Engineer: The target is phosphopantetheine adenylyltransferase from Actinomycetota, an enzyme of coenzyme A biosynthesis. The site is a largely helical patch of hydrophobic side chains bordered by charged ones.

Target sequence: MGCTKGEEVRGYAHKRPTAPRQSGVSVTRVLYPGSFDPIHNGHLEIIATASRLFDEVIVAAMRNPQKGEPLFTLEERREMLEESVAPLGNVKVTMFASLVVDLAKEMEADFIVKGLRAVSDFESELQMAQMNHKISGVDTLFIPSASGNSFLASKLLREITRFGGDVTAMVPTAVAKRLQEKYRS

Starting 89-residue minibinder: MRPRAEIKFFRDRGRYHVILRDADRRAVRYRVSRATFPAALEALVDWLDETGRDEDFEVSFSDGPDSRGGPSEVVDLEELREFRRIVRR

Predicted starting complex, target first:
Amino acid sequence: MGCTKGEEVRGYAHKRPTAPRQSGVSVTRVLYPGSFDPIHNGHLEIIATASRLFDEVIVAAMRNPQKGEPLFTLEERREMLEESVAPLGNVKVTMFASLVVDLAKEMEADFIVKGLRAVSDFESELQMAQMNHKISGVDTLFIPSASGNSFLASKLLREITRFGGDVTAMVPTAVAKRLQEKYRS
Amino acid sequence: MRPRAEIKFFRDRGRYHVILRDADRRAVRYRVSRATFPAALEALVDWLDETGRDEDFEVSFSDGPDSRGGPSEVVDLEELREFRRIVRR
Repeated sequence: MGCTKGEEVRGYAHKRPTAPRQSGVSVTRVLYPGSFDPIHNGHLEIIATASRLFDEVIVAAMRNPQKGEPLFTLEERREMLEESVAPLGNVKVTMFASLVVDLAKEMEADFIVKGLRAVSDFESELQMAQMNHKISGVDTLFIPSASGNSFLASKLLREITRFGGDVTAMVPTAVAKRLQEKYRS
Repeated sequence: MRPRAEIKFFRDRGRYHVILRDADRRAVRYRVSRATFPAALEALVDWLDETGRDEDFEVSFSDGPDSRGGPSEVVDLEELREFRRIVRR
């Protein structure tokens, strides 16, 4: 909607019809939500796969007050996420407390991405994806985990570390450092 | 849903213990004690490899054999094998 190069006041006193239309070259953006407390290599594998397949990836860490006490603060989780995904180049990190579908619309994400494990409750995940589609039109893509990077919930990684296990091979370097610091006296 | 066994890890007097219980009757199927967590995990996974049941596991960590554990997570045998591989190092 190009027009005279006047101030927008002249062209926009009423409805603003000049909103840009999407070009003929589309940019595909996907949203990968999770708690990431902390991010582990299974998460990073999914993020890396999405980074290769899509133009932009938004990794969205949720506030999760009803899923127990997080080990890391929201800012610590942001820092570990940003450090871990920086090499990929097309990944942004955000934090949210809204519904995932509302965030997906706000960020103009075309899809929600979720990882899938052999032990996942696929029926529940499918029902969630169908509900999100029904209420918002946002579709969900499932990416199965590779056998070489098993996913465990971040809580289990934290418990193994408390128990004296060394999980540094399961997490990015940024996370390994923070776990060691968190459990030092 | 596949049947679930319960795996509880705990540390007692400097040793690392694991107890595996059936989901249905909570009967102890296997228990072992080792000087390190990787050794206890290895013993458990080796035993599970030999028995070969098609099941999932609810894993928790606690302060003792009868005490309430921390949060639990569901895993399968392949994930336990990966843990054995990674934690051993």

How do they meet?

Analyst: All structures and binding effects discussed here are predicted, not measured. The binder's F9, Y16, F37 and F61 gather around target F163, while F83 and I86 in its second helix meet target M170 and its neighbours. Binder V74 and E79 make polar contacts with target R117. Every residue numbered above 100 belongs to the target.

Engineer: Each variant comes from the best design so far, the parent. What does V74→T do in the binder's strand 5?

Analyst: Predicted affinity is about unchanged, and the parent stays. Threonine resembles valine in shape and keeps both the contact with target V119 and the backbone hydrogen bond to R117.

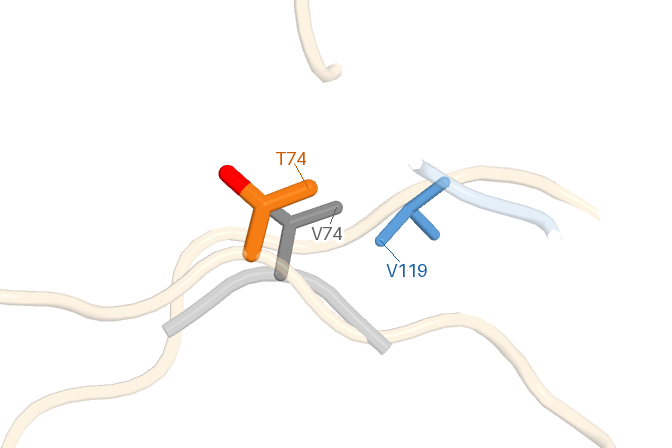
V74→T beside target V119, with the old side chain gray, the new one orange and target residues blue. Only one of the repeated predictions is pictured each time, with dashes for its possible hydrogen bonds; the text follows the consensus of the predictions, so the two can differ.

Engineer: What about E73→P and V75→E in that strand, with F83→L in helix 2?

Analyst: Computed binding goes down. In the parent, these positions touch a hydrophobic stretch including target L152, L156 and I160, but the variant cannot be placed reliably. Proline may disturb the strand, or glutamate may put charge against leucine; no mutation can be singled out.

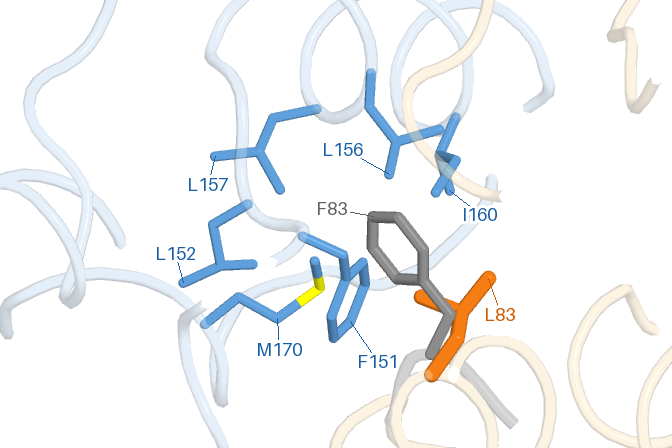
F83→L with target F151, L152, L156, L157, I160 and M170.

Engineer: And I86→L alone, further along helix 2?

Analyst: Predicted affinity increases, making this the parent. Both side chains rest against target A169 and M170, so the contacts don't explain the gain. Leucine may fit more comfortably, and it generally suits helices better.

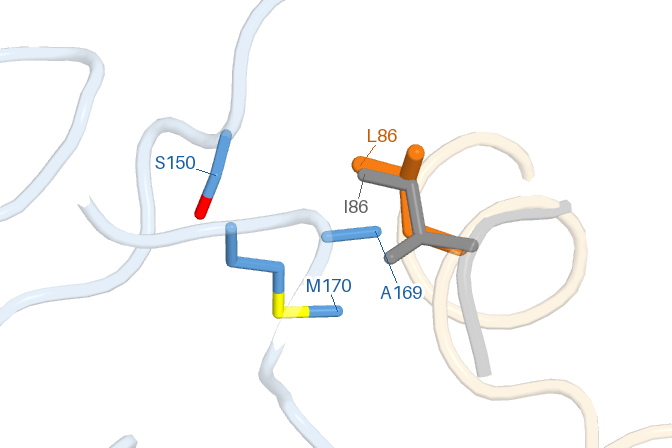
I86→L near target S150, A169 and M170.

Engineer: What happens with E73→F in strand 5 and E79→Y in helix 2?

Analyst: The variant scores below the parent. Both glutamates form salt bridges with target R117 in the parent. Now F73 lies against target K155, L156 and E159, and Y79 hydrogen-bonds to the backbone of F151. The binder shifts and loses other contacts with R117, V119 and L152, which the new ones apparently fail to repay.

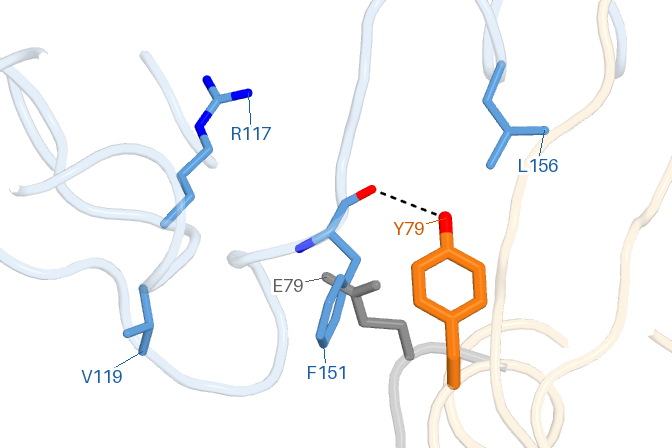
E79→Y among target R117, V119, F151 and L156.

Engineer: How about V75→M, with R89→K at the binder's C-terminus?

Analyst: That is a poorer predicted binder. V75 only grazes the target, whereas methionine reaches F151, as binder F83 now does too. However, the V74 and E79 bonds to target R117 disappear, along with D76's contact with V119. Position 89 has no lasting contact either way, which suggests, without proving, that methionine is responsible.

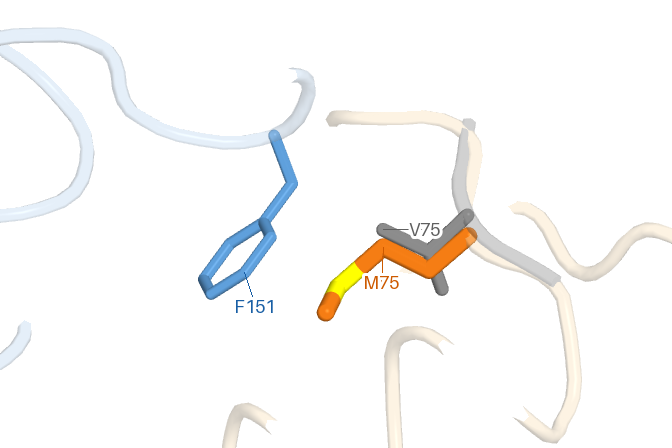
V75→M beside target F151, with the old binder overlaid on the new pose.

Engineer: What does F9→R do in strand 1?

Analyst: Predicted affinity decreases sharply. F9 sits against target F163, and with arginine no dependable binding arrangement emerges. A flexible, charged side chain is probably a poor substitute in that aromatic cluster.

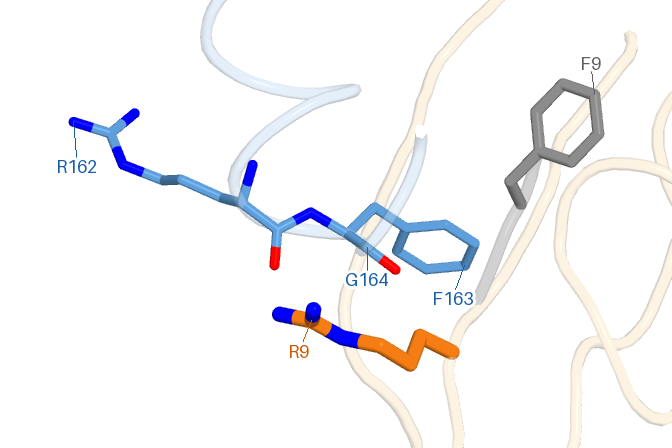
F9→R with target R162, F163 and G164, the variant overlaid on the parent's pose.

Engineer: And F83→K in helix 2?

Analyst: Computed binding goes far down. The parent's ring covers target L152, I160 and M170, while the variant's placement is uncertain. Lysine would presumably bring an unpaired charge onto that nonpolar surface.

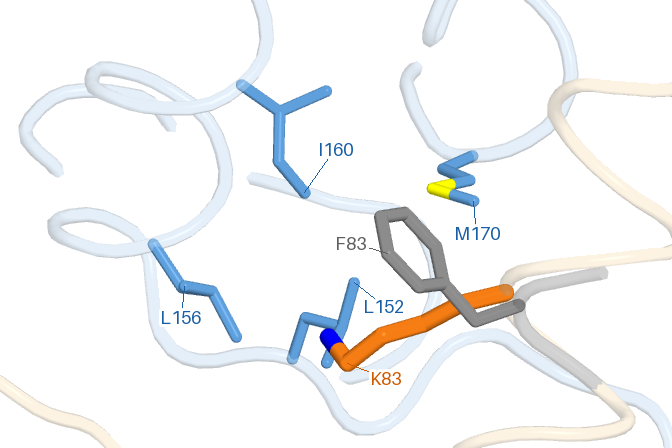
F83→K with target L152, L156, I160 and M170, the variant overlaid on the parent's pose.

Engineer: Suppose F10→D in strand 1, V59→Y in strand 4 and R85→Q in helix 2 come together?

Analyst: The variant scores far below the parent and has no trustworthy pose. Beforehand, F10 just brushes target F163, V59 meets L156, and R85 has no steady partner. Aspartate could destabilize the binder's sheet, or tyrosine could crowd L156, but the effects cannot be separated.

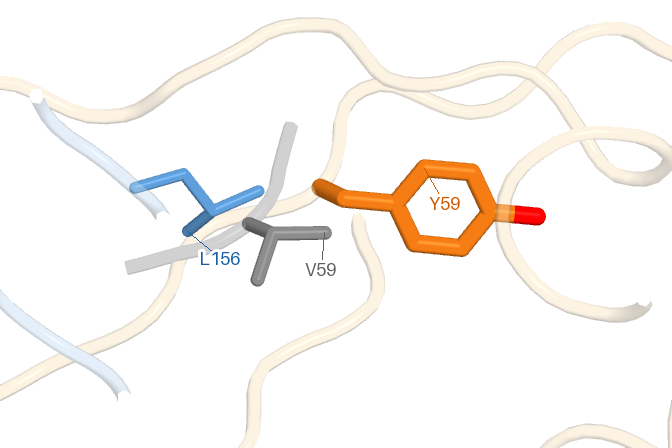
V59→Y beside target L156, the variant overlaid on the parent's pose.

Engineer: What about F9→Y on its own?

Analyst: It is a much poorer predicted binder. Adding just a hydroxyl to the ring that meets target F163 leaves the complex without a reliable arrangement. The position seems to have little tolerance for extra length or polarity.

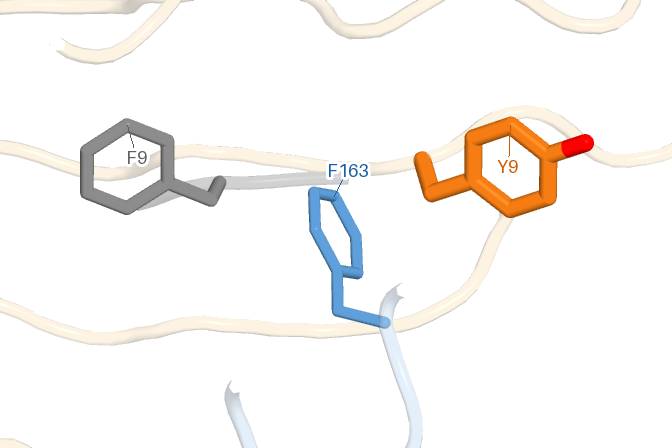
F9→Y beside target F163, the variant overlaid on the parent's pose.

Engineer: How does F37→V in helix 1 fare with E79→F and R89→K?

Analyst: Predicted affinity decreases greatly. In the parent, F37 contacts target I160 and F163, E79 pairs with R117 and touches F151, and R89 has no stable contact. The variant's contacts are uncertain. Shrinking F37 may hollow out the aromatic cluster, though that mutation is not isolated.

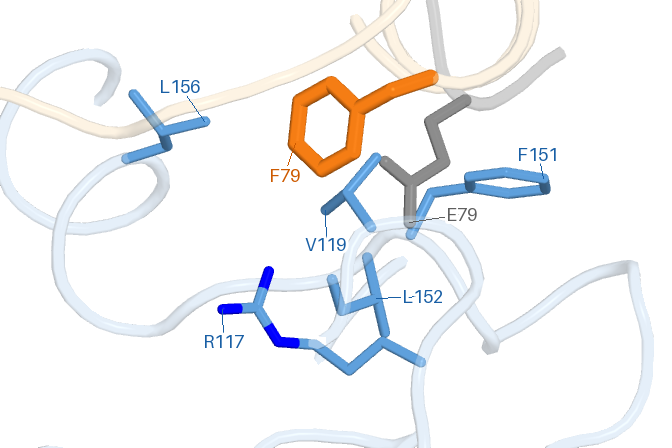
E79→F with target R117, V119, F151, L152 and L156.

Engineer: And F61→R in strand 4, with P65→R and R89→Q in loops?

Analyst: Computed binding goes down steeply, and no convincing pose remains. Of these positions, only F61 steadily engages the target, spanning L156, E159, I160 and F163. Losing that central ring is the likeliest cause, although replacing proline might also loosen its loop.

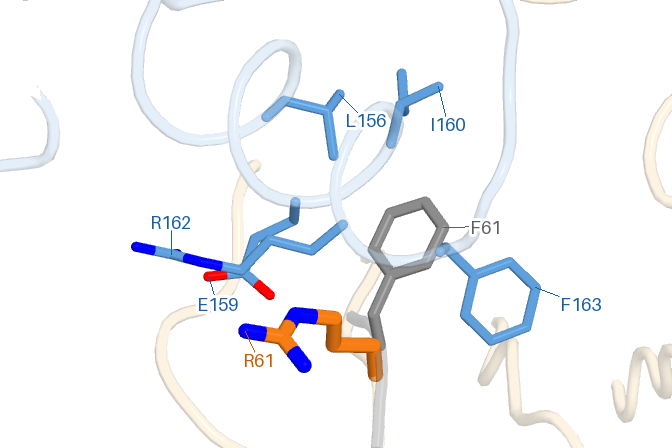
F61→R with target L156, E159, I160, R162 and F163, the variant overlaid on the parent's pose.

Engineer: What comes of pairing F9→L with E73→Y?

Analyst: This scores far below the parent, with no clear placement on the target. It removes both the ring beside target F163 and a glutamate that bridges to R117 while touching A153 and L156. Hydrophobicity alone may be insufficient at position 9, but the tyrosine could also be responsible.

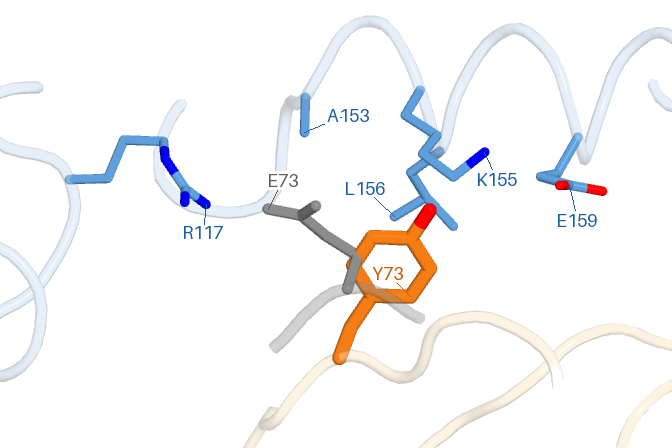
E73→Y with target R117, A153, K155, L156 and E159.

Engineer: What about K8→R in strand 1, S72→A in a loop and E79→S in helix 2?

Analyst: Predicted affinity increases greatly, and all three mutations enter the parent. Positions 8 and 72 make no steady target contact before or after. Serine 79 gives up the salt bridge to target R117 but stays against F151, which binder F83 and L86 now join. Binder R11 gains a hydrogen bond to the backbone of target R162.

Meanwhile, V74 and D76 release target R117 and V119, and F61 leaves L156. A smaller residue at 79 may let helix 2 settle around F151, but the credit belongs to the combination.

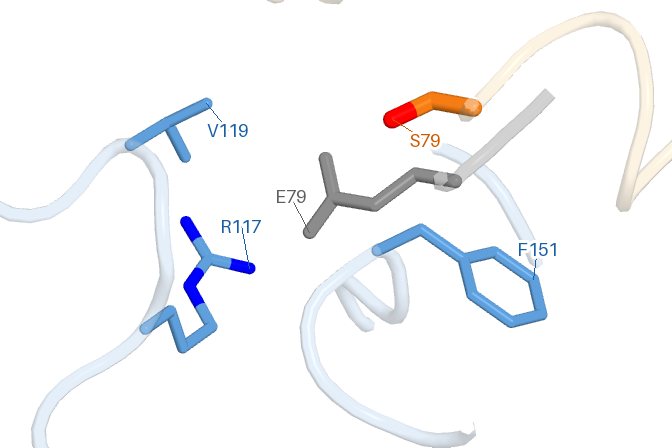
E79→S with target R117, V119 and F151.

Engineer: What does V75→L with F83→L do on this parent?

Analyst: Computed binding goes up, and both are carried forward. V75 only skims target L156, whereas L75 lies against both F151 and L156. L83 keeps F151, I160 and M170 but lets go of L156. Binder F61 regains L156 as V59 loses it, and V87 leaves target G165.

The leucines may share this surface more effectively. F83→L also appears in the earlier, poorer variant with E73→P and V75→E, so its companions or its parent seem to matter.

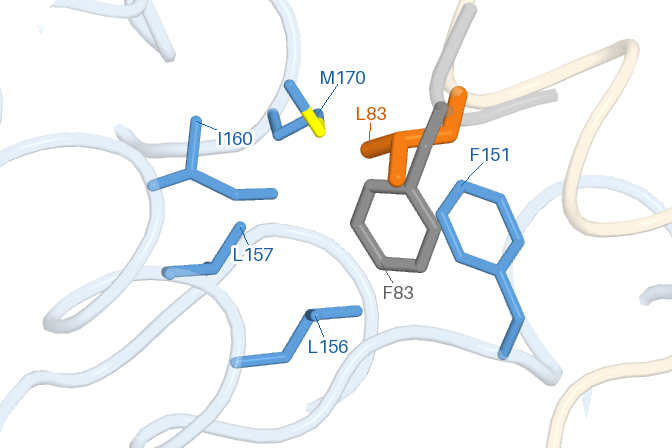
F83→L with target F151, L156, L157, I160 and M170.

Engineer: How does F9→R behave in this background?

Analyst: Predicted affinity decreases. This time there is a defined pose: R9 touches target F163 and hydrogen-bonds to the backbone of R162, while binder Y16 bonds to the backbone of F163. But R11 loses its hold on both target residues, and R9 sits near R162's positive charge. The new bonds apparently cannot make up for the ring.

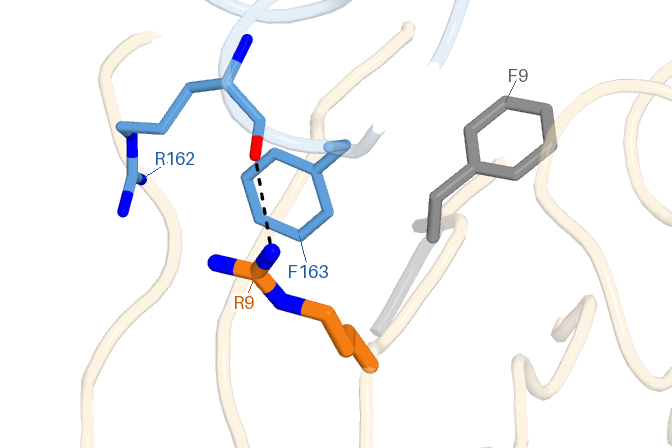
F9→R with target R162 and F163, the old binder overlaid on the new pose.

Engineer: And R11→V, on the same strand?

Analyst: Computed binding stays about level, so the parent keeps R11. Valine still touches target F163, shedding both the hydrogen bond to R162's backbone and the like charge near it. Those effects may cancel.

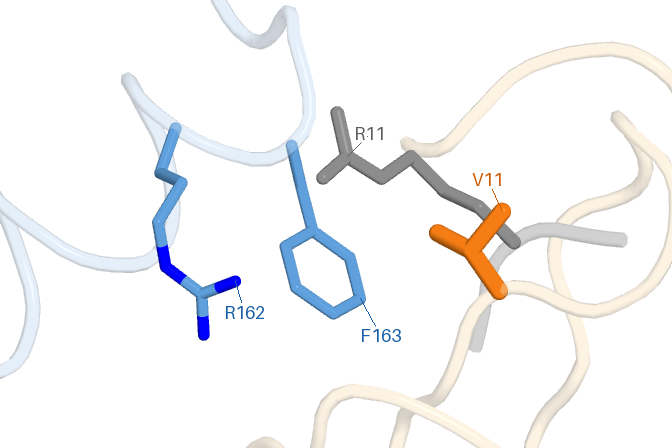
R11→V beside target R162 and F163.

Engineer: What if F9→R comes with S62→G in strand 4 and E82→N in helix 2?

Analyst: The result is a poorer predicted binder. Position 62 remains marginal to the interface, and 82 still meets target F151. R9 lies against F163 near the like-charged R162; binder Y16 again gains its hydrogen bond and R11 again loses its contacts. The resemblance to F9→R alone suggests the same cause.

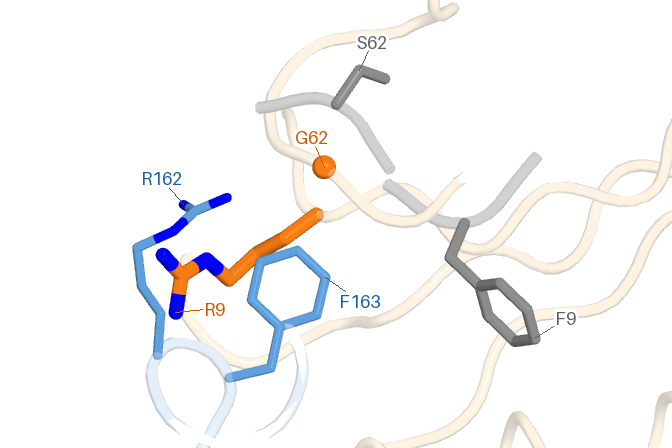
F9→R and S62→G with target R162 and F163, the old binder overlaid on the new pose.

Engineer: What about G70→F in a loop, together with E73→I and L86→Y?

Analyst: The variant scores below the parent. G70 brushes target K155, but F70 finds no steady partner. I73 keeps target L156 and adds K155, while Y86 meets F151, A169 and M170 just as leucine does. These contacts don't explain the drop; lost loop flexibility or tyrosine's bulk might.

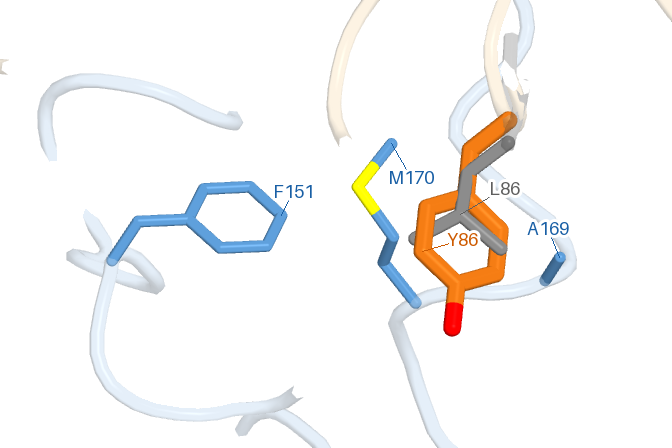
L86→Y with target F151, A169 and M170.

Engineer: Which design comes out best overall?

Analyst: The one carrying K8→R, S72→A, V75→L, E79→S, F83→L and I86→L. It is a far better predicted binder than the start, with a confidently modelled interface.

Its sequence: MRPRAEIRFFRDRGRYHVILRDADRRAVRYRVSRATFPAALEALVDWLDETGRDEDFEVSFSDGPDSRGGPAEVLDLESLRELRRLVRR

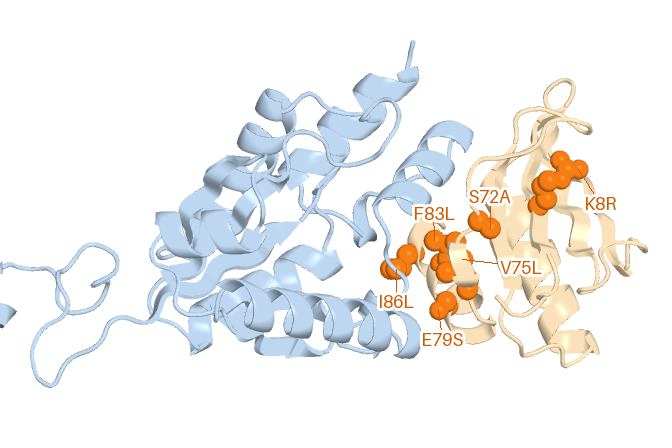
The final complex, with the target pale blue, the binder pale orange and side chains that differ from the start as orange spheres.

Engineer: So what does this target want from a binder?

Analyst: The predictions favor two adjoining hydrophobic groups. In one, binder F9, Y16, F37 and F61 surround target F163 with aromatic rings, and F37 and F61 also reach I160. The case for phenylalanine is clearest at 9, where even tyrosine is costly; the evidence for 37 and 61 comes from combined mutations.

In the other, leucines at 75, 83 and 86 cover target F151, L156, I160, A169 and M170, with a small serine at 79 alongside F151. Around the rim, binder D63 and R89 form salt bridges with target R162 and D166, and P71 makes a backbone hydrogen bond to K155, though their individual worth is untested. Position 11 accepts arginine or valine, and the best design does without the bonds to target R117.

The predictions argue against charge at 9 and 83, and probably at 61 and 75. Variants with new aromatic rings at 59, 70, 73, 79 or 86 also fare poorly, though always alongside other mutations. They favor closely fitting nonpolar side chains at the centre over extra bulk or an added hydrogen bond.